# Fitting a nanobody to a halobacterial winged helix-turn-helix

A tyrosine sits on a helix of the target, a winged helix-turn-helix protein from Halobacteria, beside a row of glutamates. Its ring offers a packing surface next to a patch of negative charge.

Target: MVERVSWLSPVDYEVLEFFESHDIVTSPKVLAANIDYDRQYVSKRCQTLLSSGLLEQPEDGLYRLSDLGRDFLAGDVEAEVIEEAGE

Starting nanobody: DVQLVESGGGLVQPGGSLRLSCAASGFTSSLRSMGWFRQAPGKEREFIGSIMIRWGVPFYAVSEKGRFTISRDNSKNTLYLQMNSLRPEDTAVYYCAAKAGSGSISNADYWGQGTLVTVSS

Predicted structure:
Amino acid sequence: MVERVSWLSPVDYEVLEFFESHDIVTSPKVLAANIDYDRQYVSKRCQTLLSSGLLEQPEDGLYRLSDLGRDFLAGDVEAEVIEEAGE
Amino acid sequence: DVQLVESGGGLVQPGGSLRLSCAASGFTSSLRSMGWFRQAPGKEREFIGSIMIRWGVPFYAVSEKGRFTISRDNSKNTLYLQMNSLRPEDTAVYYCAAKAGSGSISNADYWGQGTLVTVSS
């Protein structure tokens, strides 16, 4: 259902999926521990996802799923829109 | 538990094509991702690509130049690797891998026995 976006990596889907499932605000440290990825790598991806609008940052160092991110995972956003939002 | 069996390997001439299959059996509903790796003699195991089962989207190693295509048949729990424009340096044992939990496919929970691909005239 979700189409391929060229700049997204497997870890990005795991991050977004985690927030979809838990509906929380949390840090890259907690994320990395729960999805079994390197903490620094997760932190880097969170920043990329933030800049694309798929995540939002209500407080410094803390992230949550944005409305765009939720809509993307639901298949309600064209992949081209997300493609253009990335770097 | 999950069992992975690769097939389709063999001898092929340079420039040829080959399609590898990986049949998954057992508790396959637990799987979250599957992928392909290869190991050439004297080299470390190399990631080729993977697919996240929920999303159905393939991912490829940065070094891949578009000669290989990964796909999956959900109804048969079978992962495929289509290899085109084969070169002698593609000679390797090709491994199927699967992961039940979160995390990188490089840390897969299940591995097949491998299938040998030899590219030679």
């Amino acid at each position: 259902m979700v189409e391929r976006v060229s700049w997204l990596s497997p870890v990005d889907y795991e991050v977004l999926e985690f927030f979809e499932s838990h509906d929380i605000v949390t840090s890259p440290k907690v994320l990395a521990a729960n999805i079994d990825y390197d903490r620094q790598y997760v932190s880097k991806r969170c920043q990329t996802l933030l800049s694309s609008g798929l995540l939002e940052q209500p407080e410094d160092g803390l992230y949550r799923l944005s409305d765009l991110g939720r809509d993307f995972l639901a298949g309600d956003v064209e992949a081209e829109v997300i493609e253009e939002a990335g770097e | 538990d999950v069992q992975l069996v690769e097939s389709g390997g063999g001898l092929v001439q340079p420039g040829g094509s080959l399609r590898l299959s990986c049949a998954a059996s057992g508790f396959t509903s637990s799987l979250r991702s599957m992928g392909w790796f290869r190991q050439a003699p004297g080299k470390e195991r190399e990631f080729i690509g993977s697919i996240m089962i929920r999303w159905g989207v393939p991912f490829y190693a940065v070094s891949e130049k578009g000669r290989f295509t990964i796909s999956r048949d959900n109804s048969k729990n079978t992962l495929y690797l289509q290899m085109n424009s084969l070169r002698p340096e593609d000679t390797a044992v090709y491994y199927c891998a699967a992961k039940a939990g979160s995390g990188s496919i490089s840390n897969a929970d299940y591995w097949g026995q491998g299938t040998l691909v030899t590219v030679s005239s």

Every structure and binding effect here is computed rather than measured. Numbering is sequential along each chain, and all mutations are in the binder.

Initially, the binder's CDR2 loop covers that tyrosine, Tyr13, while arginines from CDR1 and CDR2 meet target Glu14, Glu17 and Glu20. CDR3 lies against target Ile35 and Tyr37.

## Trial 1

Would valine 57 to leucine and glycine 103 to arginine make the binder hold more firmly?

Prediction: No, far less firmly. Val57 in CDR2 ordinarily touches target Arg4, while Gly103 in CDR3 hydrogen-bonds through its backbone to target Glu14 and Ile35. The variant has no reliable pose; a side chain at 103 may disturb that close approach.

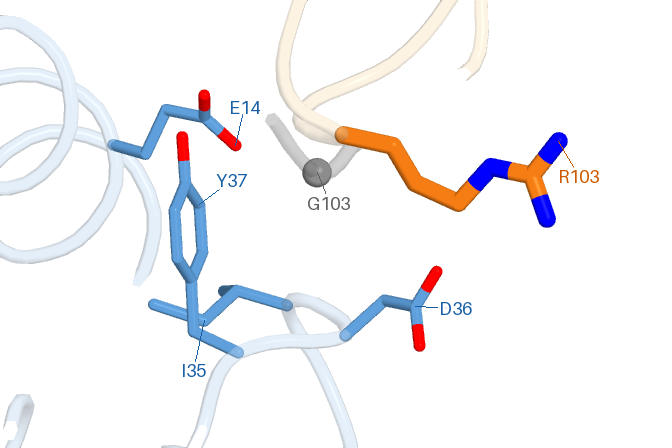
Glycine 103 to arginine near target Glu14 and Ile35, with the old residue gray, the new orange and the target blue. Here and below, any dashes link polar atoms that lie close in one sampled model; the text counts only contacts that most of the models share.

## Trial 2

Do arginine 32, arginine 54 and valine 57, each to asparagine, plus tryptophan 55 to tyrosine, improve or spoil binding?

Prediction: They spoil it badly. Neutral asparagines cannot replace the arginines' salt bridges to target Glu14, Glu17 and Glu20, and tyrosine offers less packing surface than tryptophan. With no dependable pose, these causes remain inferences.

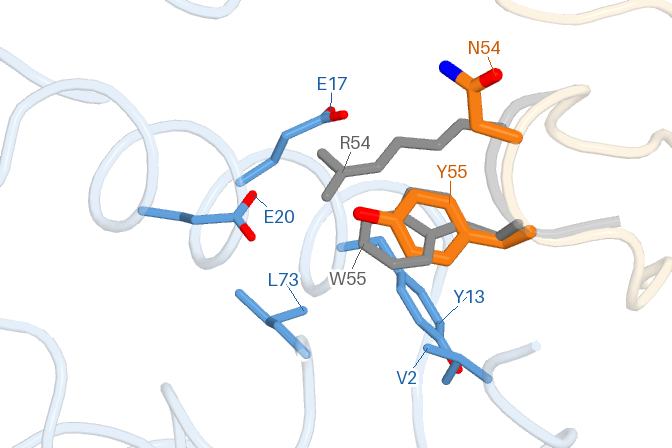
Tryptophan 55 to tyrosine and arginine 54 to asparagine, overlaid on the earlier pose near target Tyr13, Glu17 and Glu20.

## Trial 3

What follows from valine 57 to threonine, phenylalanine 59 to leucine, serine 102 to threonine and serine 104 to isoleucine?

Prediction: Greatly impaired binding. Phe59 in CDR2 normally rests against target Ser9, Pro10 and Tyr13. Leucine may cover them less well, but the variant's placement is uncertain and any of the mutations could contribute.

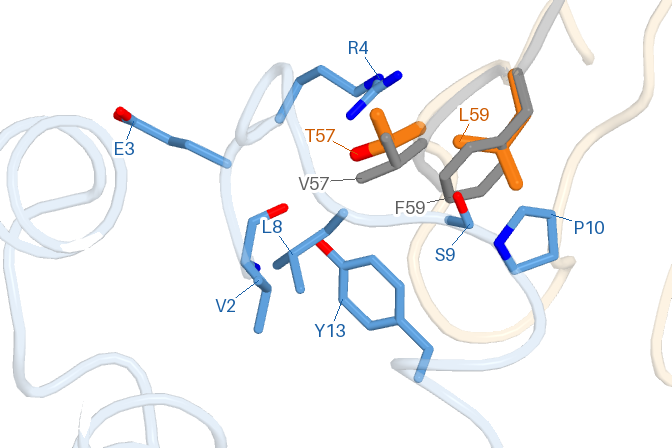
Phenylalanine 59 to leucine and valine 57 to threonine, overlaid on the earlier pose near target Arg4, Pro10 and Tyr13.

## Trial 4

Would serine 102 to tyrosine and glycine 103 to isoleucine tighten the hold?

Prediction: No, they loosen it greatly. Both small original residues hydrogen-bond to target Glu14 and contact target Ile35. Bulky replacements may crowd this turn, though no trustworthy pose shows how.

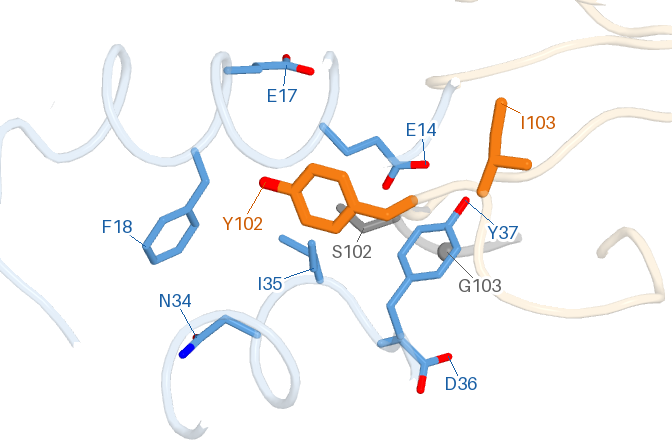
Serine 102 to tyrosine and glycine 103 to isoleucine near target Glu14 and Ile35.

## Trial 5

Do arginine 54 to lysine, phenylalanine 59 to leucine, serine 102 to isoleucine and glycine 103 to aspartate help or harm binding?

Prediction: They harm it severely. The pose is unresolved. Lysine preserves the charge at 54, but the ring at 59 disappears and aspartate may repel target Glu14.

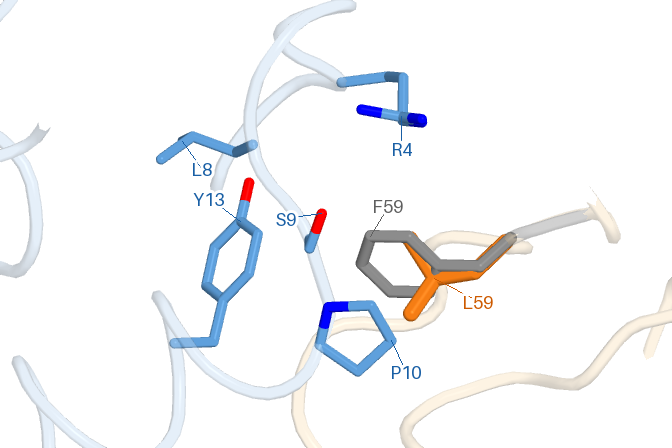
Phenylalanine 59 to leucine, overlaid on the earlier pose near target Pro10 and Tyr13.

## Trial 6

What is the outcome of arginine 54 to serine and phenylalanine 59 to threonine?

Prediction: Much weaker binding. Short polar side chains probably replace neither the salt bridges to target Glu17 and Glu20 nor the packing against target Pro10 and Tyr13. No convincing pose emerges.

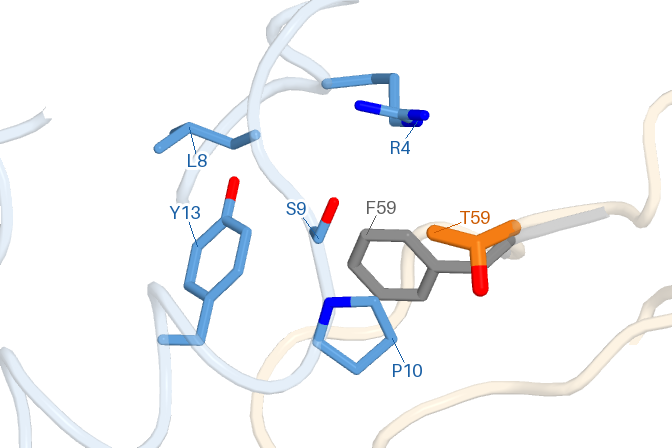
Phenylalanine 59 to threonine, overlaid on the earlier pose near target Pro10 and Tyr13.

## Trial 7

Would arginine 32 to lysine and phenylalanine 59 to valine give a firmer grip?

Prediction: No, a far weaker one. Lysine could still pair with target Glu14 and Glu17, making the lost ring the likelier cause, although the binder cannot be placed reliably.

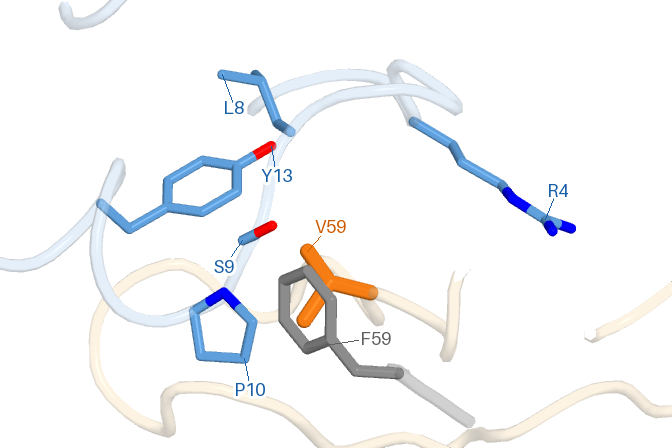
Phenylalanine 59 to valine near target Ser9, Pro10 and Tyr13.

## Trial 8

Do arginine 32 to asparagine, arginine 54 to isoleucine, valine 57 to alanine and serine 102 to asparagine strengthen or weaken binding?

Prediction: They weaken it sharply. Both positive charges facing the target's glutamates vanish, a plausible reason why no clear pose remains.

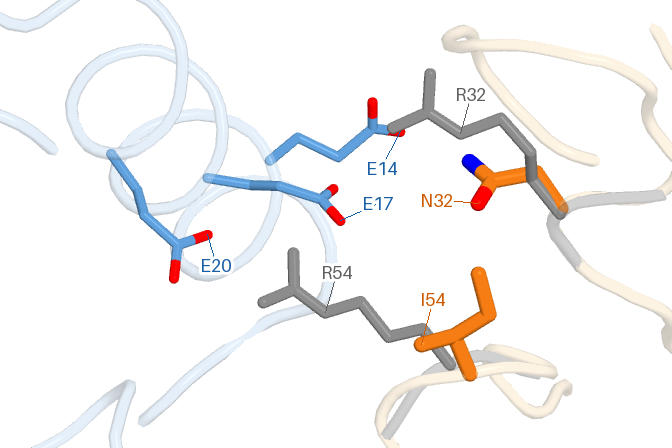
Arginine 54 to isoleucine and arginine 32 to asparagine, overlaid on the earlier pose near target Glu14, Glu17 and Glu20.

## Trial 9

How does binding respond to tryptophan 55 to phenylalanine and glycine 103 to leucine?

Prediction: It is impaired. Trp55 spans target Val2, Tyr13, Glu17 and Leu73. A smaller ring may cover less, and leucine may strain the backbone bonds at 103, but the new contacts are uncertain.

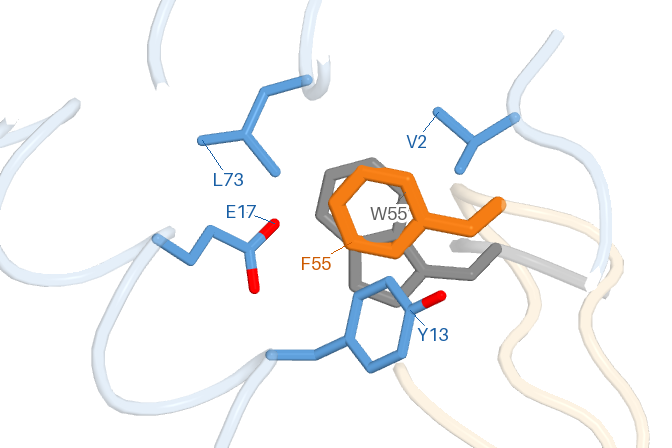
Tryptophan 55 to phenylalanine near target Val2, Tyr13, Glu17 and Leu73.

## Trial 10

Would proline 58 to threonine and serine 104 to aspartate make the binder hold more firmly?

Prediction: Yes, more firmly. Thr58 keeps the backbone hydrogen bond to target Arg4, and Asp104 still leans on target Tyr37, so the contacts do not explain the gain. Both mutations carry forward in the best design so far.

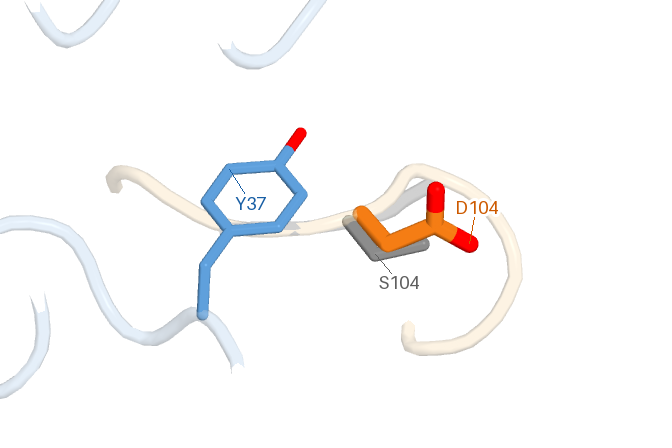
Serine 104 to aspartate beside target Tyr37.

## Trial 11

Do methionine 52 to leucine, lysine 99 to arginine, serine 102 to proline and serine 106 to valine improve or spoil binding?

Prediction: They improve it, and all carry forward. Arg99 in CDR3 gains a salt bridge to target Asp36. Leu52 keeps target Tyr13 but loses Pro10, Pro102 stays against target Ile35, and Val106 makes no lasting contact. Positions 102 and 103 lose their hydrogen bonds to target Glu14. The new bridge may outweigh these losses, but its effect is not isolated.

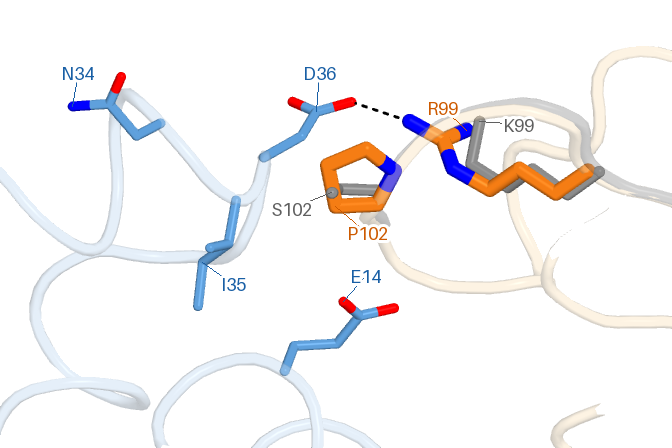
Serine 102 to proline and lysine 99 to arginine near target Glu14, Ile35 and Asp36.

## Trial 12

What results from arginine 32 to lysine and valine 57 to phenylalanine?

Prediction: Essentially unchanged binding. Lys32 retains the bridges to target Glu14 and Glu17, suggesting that charge is what matters there. Val57 by now touches target Tyr13; phenylalanine adds target Val2, Glu3 and Arg4 without evident benefit. Neither mutation is kept.

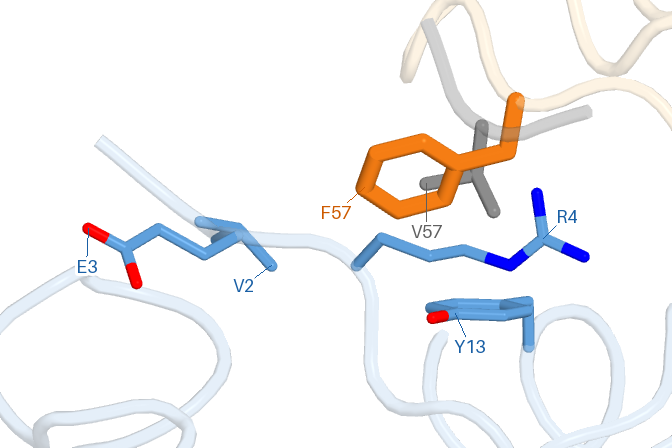
Valine 57 to phenylalanine near target Val2, Glu3, Arg4 and Tyr13.

## Trial 13

Would arginine 32 to threonine and tryptophan 55 to tyrosine tighten the grip?

Prediction: No, they loosen it greatly. Thr32 loses the bridges to target Glu14 and Glu17. Tyr55 keeps target Val2, Tyr13 and Leu73 but also lets go of Glu17. Leaving that acidic patch less engaged probably accounts for the drop.

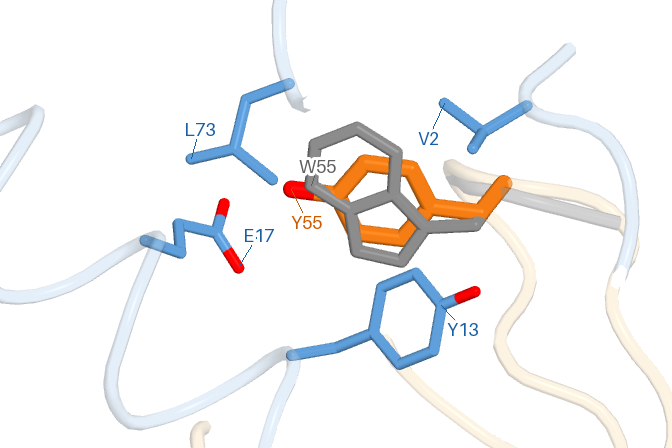
Tryptophan 55 to tyrosine near target Tyr13, Glu17 and Leu73.

## Trial 14

Do phenylalanine 59 to histidine and arginine 99 to alanine help or harm binding?

Prediction: They harm it severely. Alanine cannot bridge to target Asp36, and the more polar histidine may suit target Pro10 and Tyr13 poorly. The pose is too doubtful to confirm either explanation.

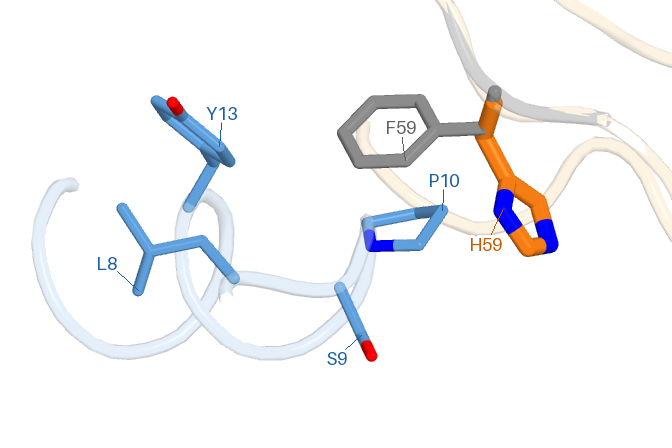
Phenylalanine 59 to histidine, overlaid on the earlier pose near target Pro10 and Tyr13.

## Trial 15

What is the effect of tryptophan 55 to phenylalanine and proline 102 to alanine?

Prediction: About the same binding. Phe55 loses target Val2 but retains Tyr13, Glu17 and Leu73, while Ala102 still touches target Ile35. These smaller nonpolar residues seem adequate, though neither is adopted.

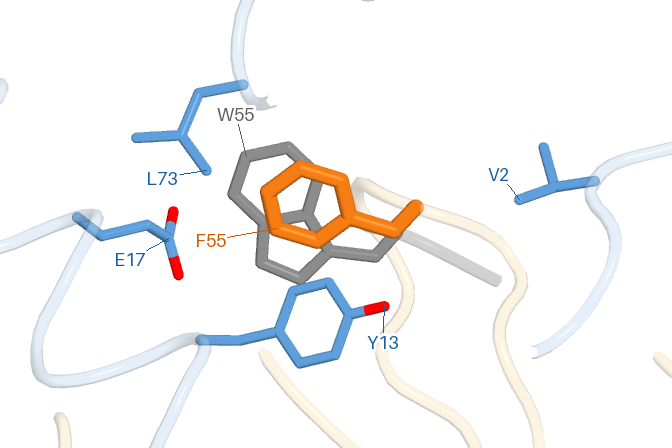
Tryptophan 55 to phenylalanine near target Val2, Tyr13, Glu17 and Leu73.

## Trial 16

Would arginine 54 to asparagine and glycine 103 to tyrosine give a firmer hold?

Prediction: No, a far weaker one. Tyr103 packs against target Tyr13, Glu14 and Glu17 and forms new hydrogen bonds, but loses the backbone bond to target Ile35. Binder Pro102 shifts from target Ile35 to Tyr37, and the salt bridges from positions 54 and 99 disappear. The new contacts apparently cannot repay those losses.

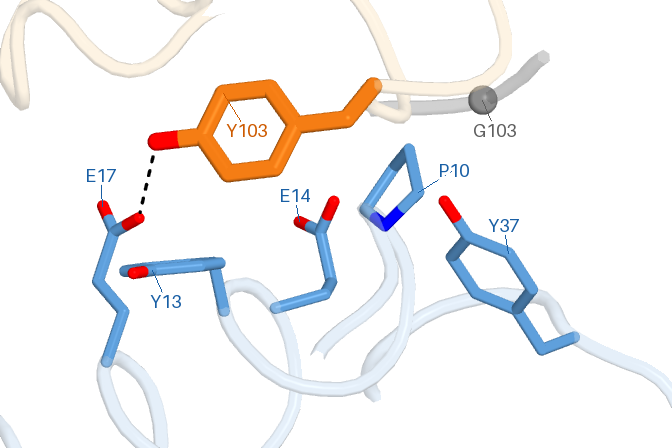
Glycine 103 to tyrosine near target Tyr13, Glu14 and Glu17, with the old binder laid onto the new pose.

## Trial 17

Do arginine 32 to tyrosine and aspartate 104 to isoleucine strengthen or weaken binding?

Prediction: They weaken it sharply. Tyrosine lacks the charge that pairs with target Glu14 and Glu17, a likely cost. Without a credible pose, isoleucine's fit against target Tyr37 is unknown.

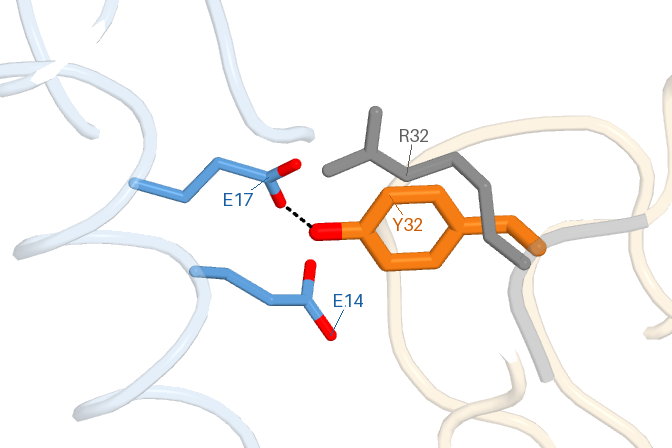
Arginine 32 to tyrosine near target Glu14 and Glu17.

## Trial 18

What follows from glycine 101 to serine and aspartate 109 to glutamate?

Prediction: Improved binding, and both are kept. Neither CDR3 position steadily touches the target before or after, yet binder Gly103 regains its backbone hydrogen bond to target Glu14. The mutations may act indirectly, through the loop's shape.

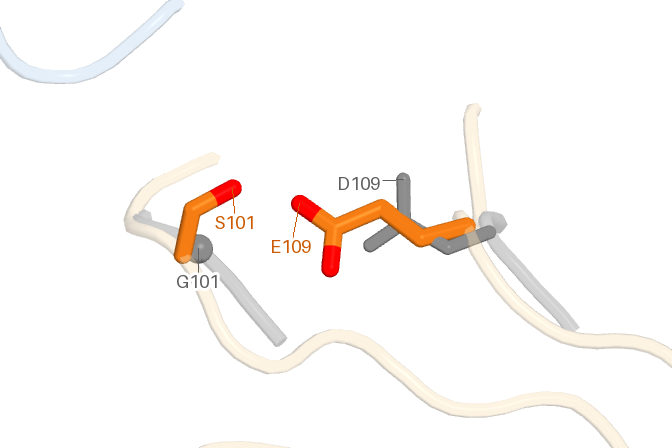
Glycine 101 to serine and aspartate 109 to glutamate, with no target residue close enough to draw.

## What this target wants

The best design combines trials 10, 11 and 18. It is predicted to bind far better than the start, with moderate confidence in its interface.

Final nanobody: DVQLVESGGGLVQPGGSLRLSCAASGFTSSLRSMGWFRQAPGKEREFIGSILIRWGVTFYAVSEKGRFTISRDNSKNTLYLQMNSLRPEDTAVYYCAARASPGDIVNAEYWGQGTLVTVSS

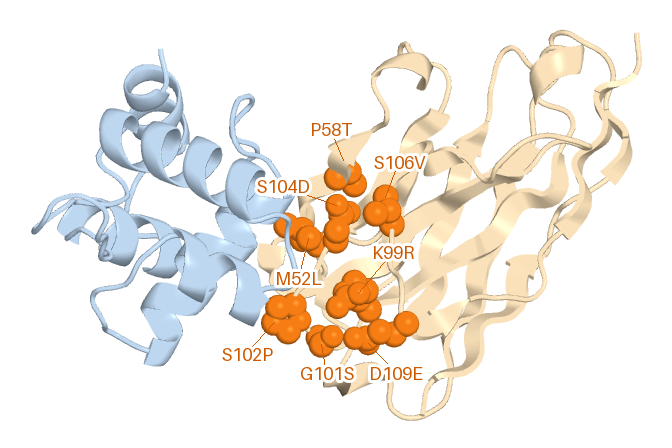
The final complex, with the target pale blue, the binder pale orange and side chains that differ from the start as orange spheres.

Because mutations always come in groups here, each preference is an inference. The predictions favor positive charge against the target's acids: arginine or lysine at binder position 32 for Glu14 and Glu17, Arg54 for Glu17 and Glu20, and Arg99 for Asp36.

Around target Tyr13, they favor nonpolar packing from binder Leu52, Phe59 and tryptophan or phenylalanine at 55, with Thr58 bonding through its backbone to target Arg4. In CDR3, they favor compact proline or alanine at 102 and glycine at 103 against target Ile35, Asp104 beside target Tyr37, and Ser101 with Glu109 away from the contact surface.

The predictions argue against neutralizing binder positions 32 or 54, replacing Phe59 with something smaller or more polar, and giving position 103 a side chain.